The target is human Sushi domain-containing protein 2 (SUSD2), with this sequence: RLASAFGDPHFVTFDGTNFTFNGRGEYVLLEAALTDLRVQARAQPGTMSNGTETRGTGLTAVAVQEGNSDVVEVRLANRTGGLEVLLNQEVLSFTEQSWMDLKGMFLSVAAGDRVSIMLASGAGLEVSVQGPFLSVSVLLPEKFLTHTHGLLGTLNNDPTDDFTLHSGRVLPPGTSPQELFLFGANWTVHNASSL

The starting binder is a nanobody: EVQLVESGGGLVQPGGSLRLSCAASGFKFRSYAMSWVRQAPGKGLEWIGRIYTSGSTSYNPSLKSLVTISRDNSKNTLYLQMNSLRAEDTATYYCAKGRWTFTSGTLEYTFDYWGQGTTVTVSS

Computed backbone of the complex, before any changes:
């Protein structure tokens, strides 16, 4: 099952719910206790060519860890407009290699602007550049059914509970823009949980 | 052609320590996870551990307190440090190269090349 986040930022959940959330900060895209999978993203304004900020926010970094795997972060590079990859908080160079065997995952980089991560569970993450922001896609195998939380929703073939808060409370269908912002803000990453 | 050459084996007293080396060539060493495996006389293969390109490690739980795996990517060399050696640690020690492969919806780590091994004998 596929979910994505792109643009300013627009989210498509695993069950197909679409929404936009213009938060600033770090947010939980996905948590799955089945394999201790965690995907977090940073949302912030982009920088236009004239040096001013964009009016909305979008994703500028994404980080992933599964169980006790290595930790990978993919972020926009400040000066080159491409992607920068951090492995356990250290910047990687891909000048002599385009892929690596990591603990619990396989990492590859295509053309310096597309990063693919394949996790031991079979979960996949693809990150590319889209304008001033990242485009992020997450693919989950069927064993994750009923095991997901976060901004990308609950994977249970029922889109009506995709706006589930950290507490387990479900926001009703027809949620107002103000309530959607509360849903997004509810999944804020705190310092102790930050990847 | 992939080559893995182990060295550093020999006779050591019980309670002693030994450091094995594995010189690698014929592939991009720094892209691959590397493993140590041993085989005691008349026994099957026993996985010791693996070190990933990040420097992160995974160990056989029964051996974790006795061994340390490290690598030097600038020298294309894999190391195995063994401490508090016992007679049952007598074996031929192999380094191995493998890779993650995607099968049936999961990643599985598979070995594709082994060295000839180096023999460690723990005896009084």
């Amino acid at each position: 099952r596929l979910a994505s986040a792109f643009g300013d930022p627009h989210f498509v959940t695993f069950d197909g719910t679409n929404f936009t959330f213009n938060g600033r900060g770090e947010y939980v895209l996905l948590e799955a206790a089945l394999t201790d999978l965690r995907v977090q993203a940073r949302a912030q304004p982009g920088t236009m060519s004239n040096g001013t900020e964009t009016r909305g926010t979008g994703l500028t970094a994404v980080a992933v860890q599964e169980g006790n795997s290595d930790v990978v972060e993919v972020r926009l590079a400040n000066r080159t407009g491409g992607l920068e990859v951090l492995l356990n908080q250290e910047v990687l160079s891909f000048t002599e290699q385009s892929w690596m065997d990591l603990k619990g995952m396989f990492l590859s980089v295509a053309a310096g602007d597309r990063v693919s991560i394949m996790l031991a569970s079979g979960a996949g993450l693809e990150v590319s550049v889209q304008g001033p922001f990242l485009s992020v896609s997450v693919l989950l195998p069927e064993k994750f059914l009923t095991h997901t939380h976060g901004l990308l929703g609950t994977l249970n073939n029922d889109p009506t509970d995709d706006f589930t808060l950290h507490s387990g409370r479900v926001l009703p269908p027809g949620t107002s823009p103000q309530e959607l912002f509360l849903f997004g803000a509810n999944w804020t990453v705190h310092n102790a949980s930050s990847l | 052609e992939v080559q893995l050459v182990e060295s550093g084996g020999g006779l050591v007293q019980p309670g002693g320590s030994l450091r094995l080396s594995c010189a690698a060539s014929g592939f991009k060493f720094r892209s691959y996870a590397m493993s140590w495996v041993r085989q005691a006389p008349g026994k099957g293969l026993e996985w010791i551990g693996r070190i990933y390109t990040s420097g992160s490690t995974s160990y056989n739980p029964s051996l974790k307190s006795l061994v340390t795996i490290s690598r030097d990517n600038s020298k294309n060399t894999l190391y195995l440090q063994m401490n508090s050696l016992r007679a049952e640690d007598t074996a031929t020690y192999y380094c191995a190269k493998g890779r993650w492969t995607f099968t049936s919806g999961t990643l599985e780590y598979t070995f594709d090349y082994w060295g000839q091994g180096t023999t460690v004998t723990v005896s009084s």

The site centres on target residues Trp99 to Met105, which the binder meets through its three loops, CDR1, CDR2 and CDR3. CDR2 also reaches target Asp70 and Leu87, while CDR3 covers target Met118 to Ala120. Numbering runs sequentially along each chain, not by an antibody scheme, and all mutations are in the binder. Every structure and outcome here comes from computation, not measurement.

Binder Leu107 in CDR3 rests against target Met105, Met118, Leu119 and Ala120, sharing a backbone hydrogen bond with the last. Is Leu107Tyr bad news for binding?

Prediction: Yes, very bad news, and the starting design stays. No reliable bound arrangement emerges, so there are no new contacts to inspect. A tyrosine ring may simply fit this hydrophobic patch poorly.

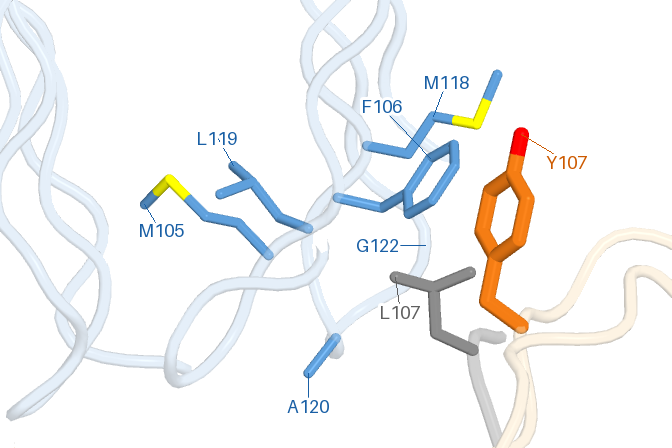
Leu107Tyr is shown with the old side chain in gray, the new one in orange and target residues, including Met105, Met118 and Ala120, in blue. Here and below, any dashes link polar atoms that lie close in one sampled model; the text goes by what most predictions agree on, which may be fewer bonds.

Binder Thr106 only grazes target Ala120 to Gly122 and Lys143. How should Thr106Asp rank against the starting design?

Prediction: Below it, so threonine stays. The aspartate forms a salt bridge with target Lys143, and CDR1 gains contacts with target Gln97, but binder Thr57, Trp100 and Phe102 lose contacts. In this setting, those losses may outweigh the gains.

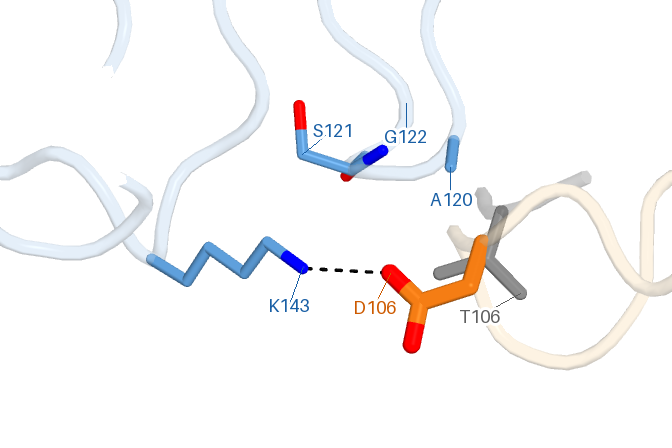
Thr106Asp is shown with target Ala120, Ser121, Gly122 and Lys143.

Binder Thr53 in CDR2 hydrogen-bonds to the backbone of target Asp101 through its own backbone and side chain. Binder Gly105 in CDR3 brushes target Ser121 and Gly122. Is binding up, down or flat after Thr53Ser+Gly105Asn?

Prediction: Up by a large margin, making this the best design so far. The serine keeps the backbone pairing, gives up the side-chain bond and settles against target Met100. The asparagine stays peripheral, and binder Ser31 gains a hydrogen bond to target Gln97. Shedding threonine's methyl group may let CDR2 sit better, though this candidate alone cannot separate the mutations.

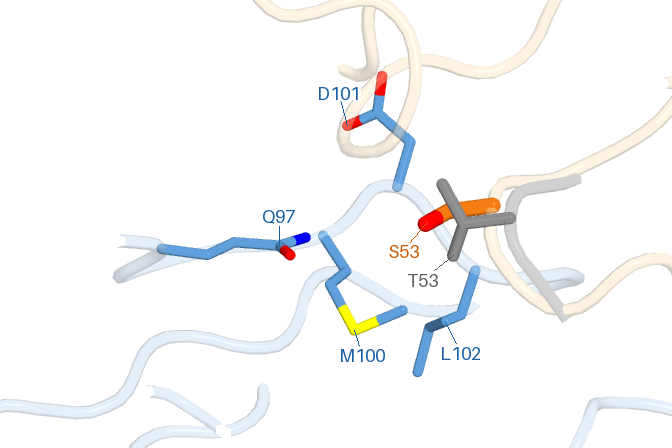
Thr53Ser is shown with target Gln97, Met100, Asp101 and Leu102.

Binder Arg30 in CDR1 leans on target Gln97, while binder Ser54 hydrogen-bonds to target Asp70 and touches target Leu87. Is Arg30Gln+Ser54Lys favourable or unfavourable for binding?

Prediction: Strongly unfavourable, and neither is kept. The glutamine hardly reaches the target, and the lysine lies against target Leu87, Leu92 and Met100. Binder Ser53 loses its packing and binder Trp100 its hydrogen bonds. A long, charged side chain among hydrophobic residues is a plausible cause, but losing the arginine could also matter.

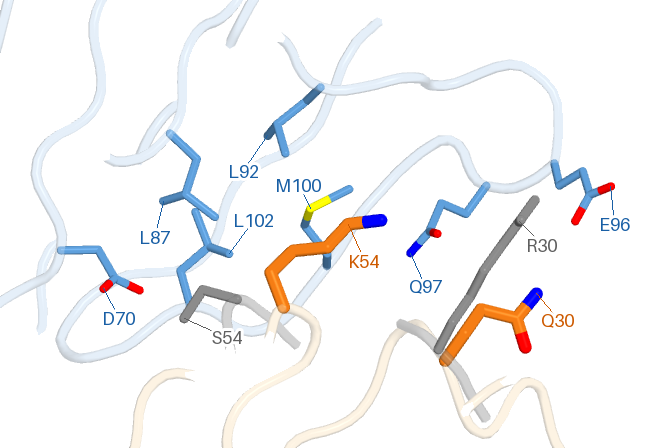
Arg30Gln+Ser54Lys is shown with target residues including Asp70, Leu87, Gln97 and Met100.

Binder Ser54 thus still contacts target Asp70 and Leu87, whereas binder Ser104 in CDR3 has no lasting partner. Is Ser54Gly+Ser104Gly bad news for binding?

Prediction: No, it is mildly good news, and both are carried forward. Binder Gly54 loses the hydrogen bond and only skims target Leu87, Met100 and Leu102, while binder Gly104 remains free. Binder Arg30 gains a salt bridge with target Glu96 as binder Ser31 loses its bond to target Gln97. Smallness or flexibility may be worth more at position 54 than a hydroxyl, though either glycine could be contributing.

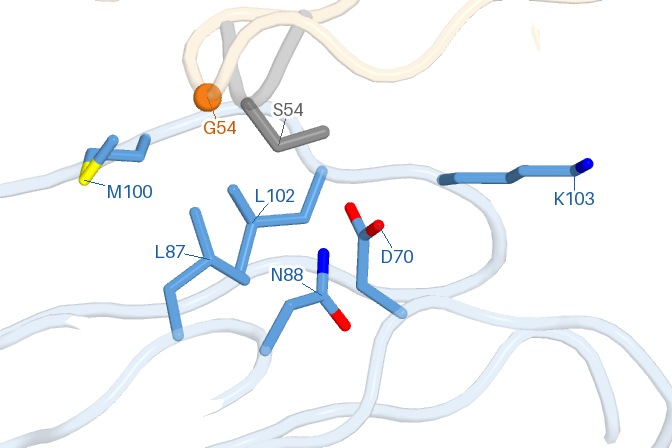
Ser54Gly is shown with target residues including Asp70, Leu87, Met100 and Leu102.

Binder Leu107 still sits on target Met105 and Met118 to Ala120. Where does Leu107Ile rank against the best design so far?

Prediction: Below it, so leucine stays. Isoleucine still covers target Met118 to Ala120 but loses target Met105 and the backbone bond to target Ala120. New packing by binder Trp100 and Phe102 apparently does not compensate. Taken with the tyrosine result, this suggests that leucine's shape matters beyond its hydrophobicity.

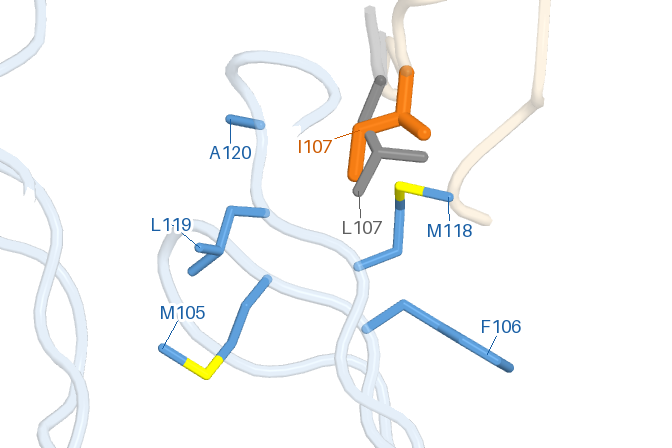
Leu107Ile is shown with target Met105, Phe106 and Met118 to Ala120.

Binder Asn105 makes only glancing contact with target Ser121, Gly122 and Pro141. Is binding up, down or flat after Asn105Gly?

Prediction: Flat, and asparagine remains. The restored glycine still brushes target Ser121 and Gly122. Since the side chain seems dispensable, the earlier large gain probably comes from Thr53Ser.

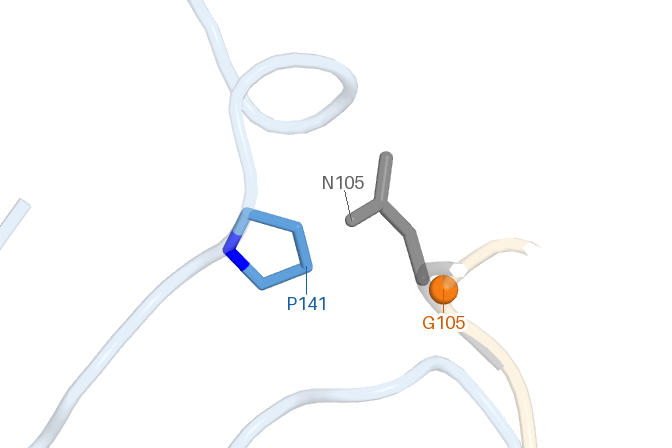
Asn105Gly is shown with target Pro141.

Binder Trp100 in CDR3 lies against target Asp101 and Gly104 and hydrogen-bonds to the backbone of target Leu102 and Met105. Is Trp100Tyr favourable or unfavourable?

Prediction: Neither; it looks neutral, and this candidate is set aside. Tyrosine contacts target Asp101, Met105 and Phe106 and bonds to the backbone of target Leu102 and Gly104. Extra contacts appear elsewhere without evident benefit. Either residue offers an aromatic ring with a hydrogen-bonding group, which may explain the tie.

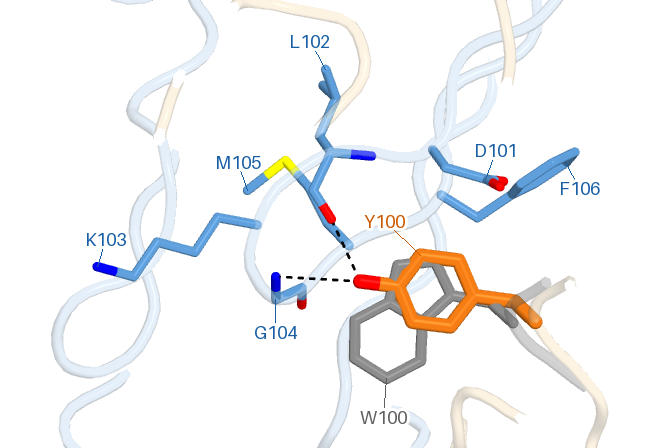
Trp100Tyr is shown with target Asp101 to Phe106.

Binder Trp100 therefore still lies along target Asp101 to Met105, and nearby binder Phe102 rests on target Met118. Is Trp100Tyr+Phe102Trp bad news for binding?

Prediction: No, it is slightly good news, and this becomes the best design so far. The tyrosine makes the same contacts as it does alone, while the new tryptophan spans target Met118 and Gly122. Binder Ala33 and Ser53 gain contacts with target Asp101. Because Trp100Tyr alone is neutral, the broader ring at 102 probably supplies the gain, at least alongside tyrosine.

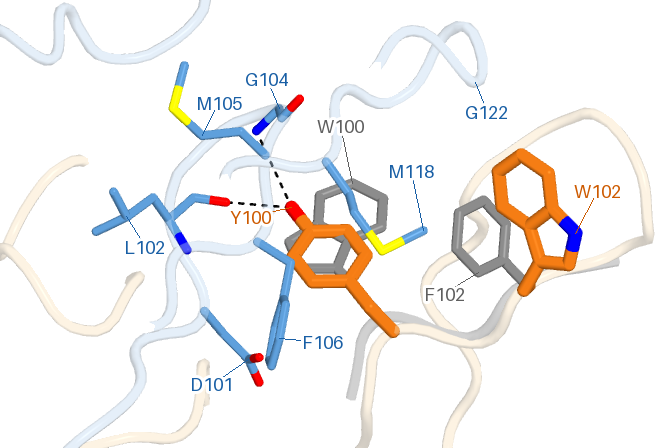
Trp100Tyr+Phe102Trp is shown with target residues including Asp101, Met105, Met118 and Gly122.

Binder Gly104 has no stable contact, binder Asn105 skirts the site's edge, and binder Leu107 holds target Met105 and Met118 to Ala120. How should Gly104Ser+Asn105Gly+Leu107Ile rank against the best design so far?

Prediction: Below it, and none is kept. Binder positions 104 and 105 stay peripheral. Isoleucine retains the backbone bond to target Ala120 this time but loses target Met105 and Met118, and binder Arg30 loses its salt bridge. Both isoleucine candidates lack the contact from position 107 to target Met105, a possible common cause.

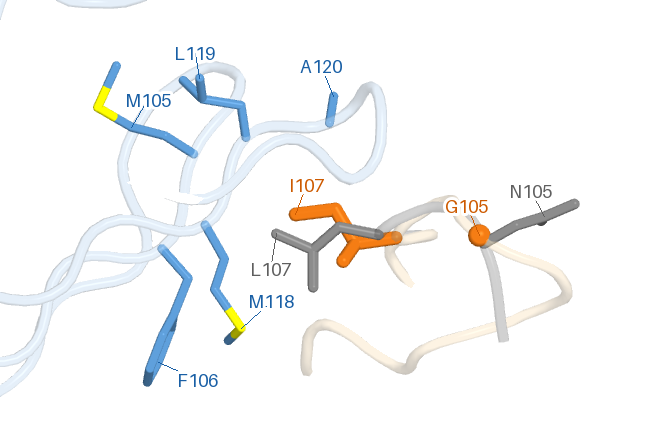
Asn105Gly+Leu107Ile is shown with target Met105, Phe106 and Met118 to Ala120.

Binder Gly104 is again unengaged, and binder Asn105 lightly touches target Ser121, Gly122, Pro141 and Lys143. Is binding up, down or flat after Gly104Ser+Asn105Gly?

Prediction: Flat, so the design is unchanged. The serine finds no steady partner, and the glycine grazes target Ser121 and Gly122. This points to Leu107Ile for the preceding loss and to Ser54Gly for the slight gain from Ser54Gly+Ser104Gly.

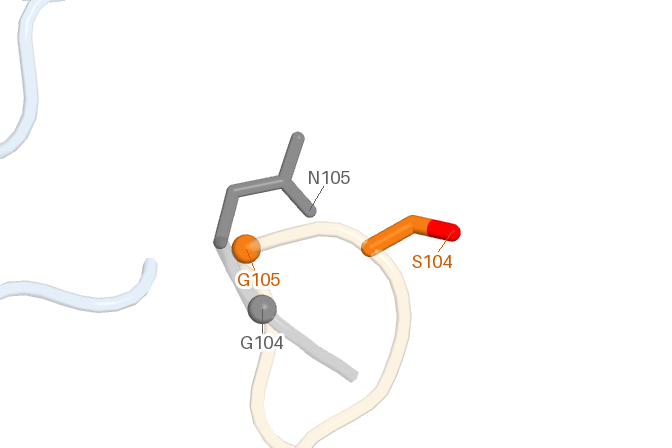
Gly104Ser+Asn105Gly is shown with no target residue close enough to draw.

With binder Asn105 still at the fringe near target Ser121, Gly122, Pro141 and Lys143, is Asn105Ser favourable or unfavourable?

Prediction: Neither, and it is not adopted. Serine only skims target Ser121 and Gly122. The position probably touches too little to distinguish glycine, serine and asparagine.

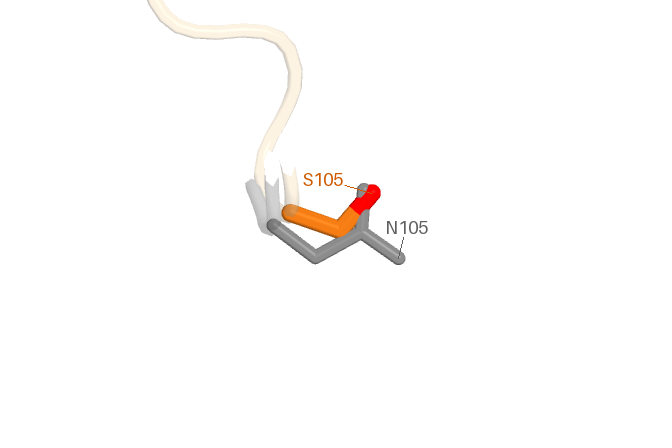
Asn105Ser is shown with no target residue within drawing range.

Binder Thr106, next to the free Gly104 and loosely engaged Asn105 of the same loop, brushes target Ala120 to Gly122 and Lys143. Is Gly104Ser+Asn105Gly+Thr106Asp bad news for binding?

Prediction: No, neither good nor bad, and the design stays as it is. The aspartate again pairs with target Lys143, now without losses elsewhere, while the other mutated positions remain marginal. The salt bridge may only repay the cost of taking water away from its charges.

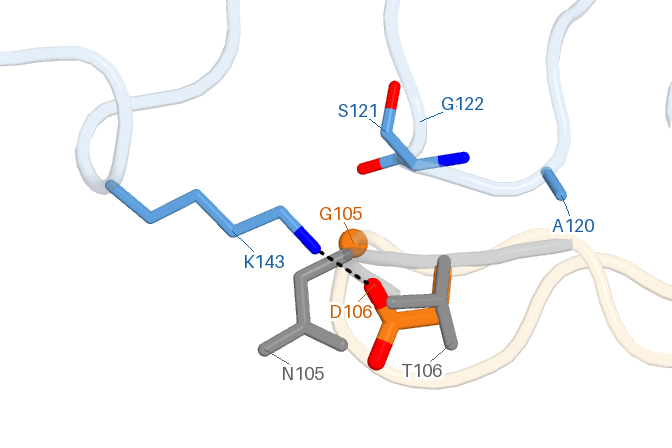
Asn105Gly+Thr106Asp is shown with target Ala120, Ser121, Gly122 and Lys143.

Binder Ser53 nestles against target Met100 and Asp101, pairing with the latter's backbone. Binder Ser58 just reaches target Lys103, and binder Thr106 sits loosely near target Lys143. Where does Ser53Ile+Ser58Asp+Thr106Asn rank against the best design so far?

Prediction: Far below it, and none is kept. The binder cannot be placed reliably, so contacts offer no explanation. Crowding by isoleucine at 53 would fit the apparent preference for serine over threonine, but the other mutations may share the blame.

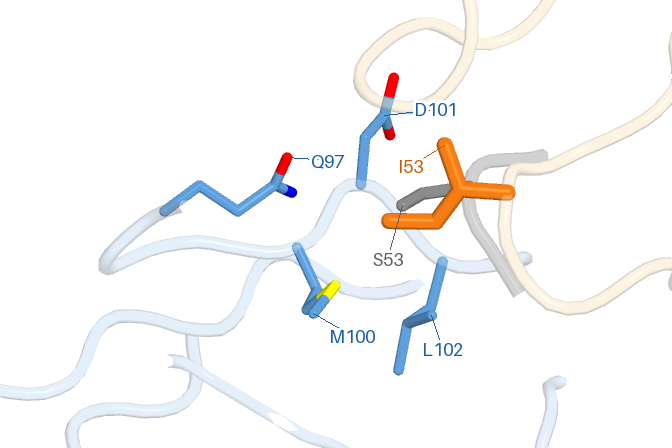
Ser53Ile is shown with target Gln97, Met100, Asp101 and Leu102.

The best design overall carries Thr53Ser+Ser54Gly+Trp100Tyr+Phe102Trp+Ser104Gly+Gly105Asn. Its interface is confidently modelled, and it is predicted to bind far better than the start. Its sequence is: EVQLVESGGGLVQPGGSLRLSCAASGFKFRSYAMSWVRQAPGKGLEWIGRIYSGGSTSYNPSLKSLVTISRDNSKNTLYLQMNSLRAEDTATYYCAKGRYTWTGNTLEYTFDYWGQGTTVTVSS

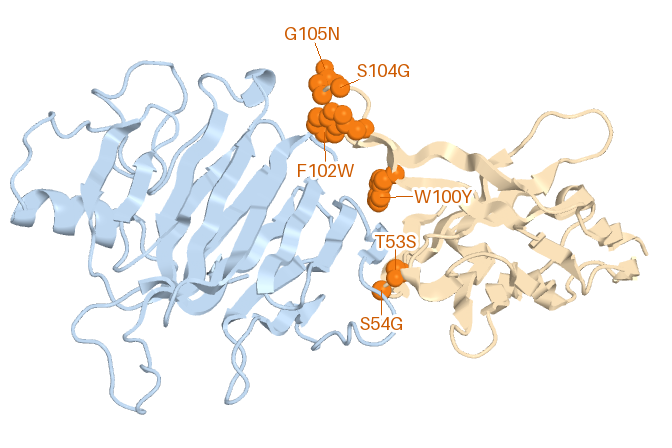
The final complex is shown with the target in pale blue, the binder in pale orange and side chains that differ from the start as orange spheres.

The predictions favour a binder that follows the target's backbone closely, with binder Ser31, Ala33 and Ser53 hydrogen-bonded to target Asp101. Around that core, binder Arg30 pairs with target Glu96, binder Tyr32 and Tyr52 cover target Trp99 and Lys103 respectively, and binder Ser56 bonds to target Asp70. CDR2 appears to need small residues, serine at 53 and, less decisively, glycine at 54. In CDR3, the predictions favour tyrosine or tryptophan at 100, tryptophan narrowly at 102, and leucine at 107 against target Met105 and Met118. The changes tried at binder positions 104 to 106 offer no evident benefit, even with a salt bridge. The predictions argue against tyrosine or isoleucine at binder position 107 and, more tentatively, against bulky side chains at 53 and 54.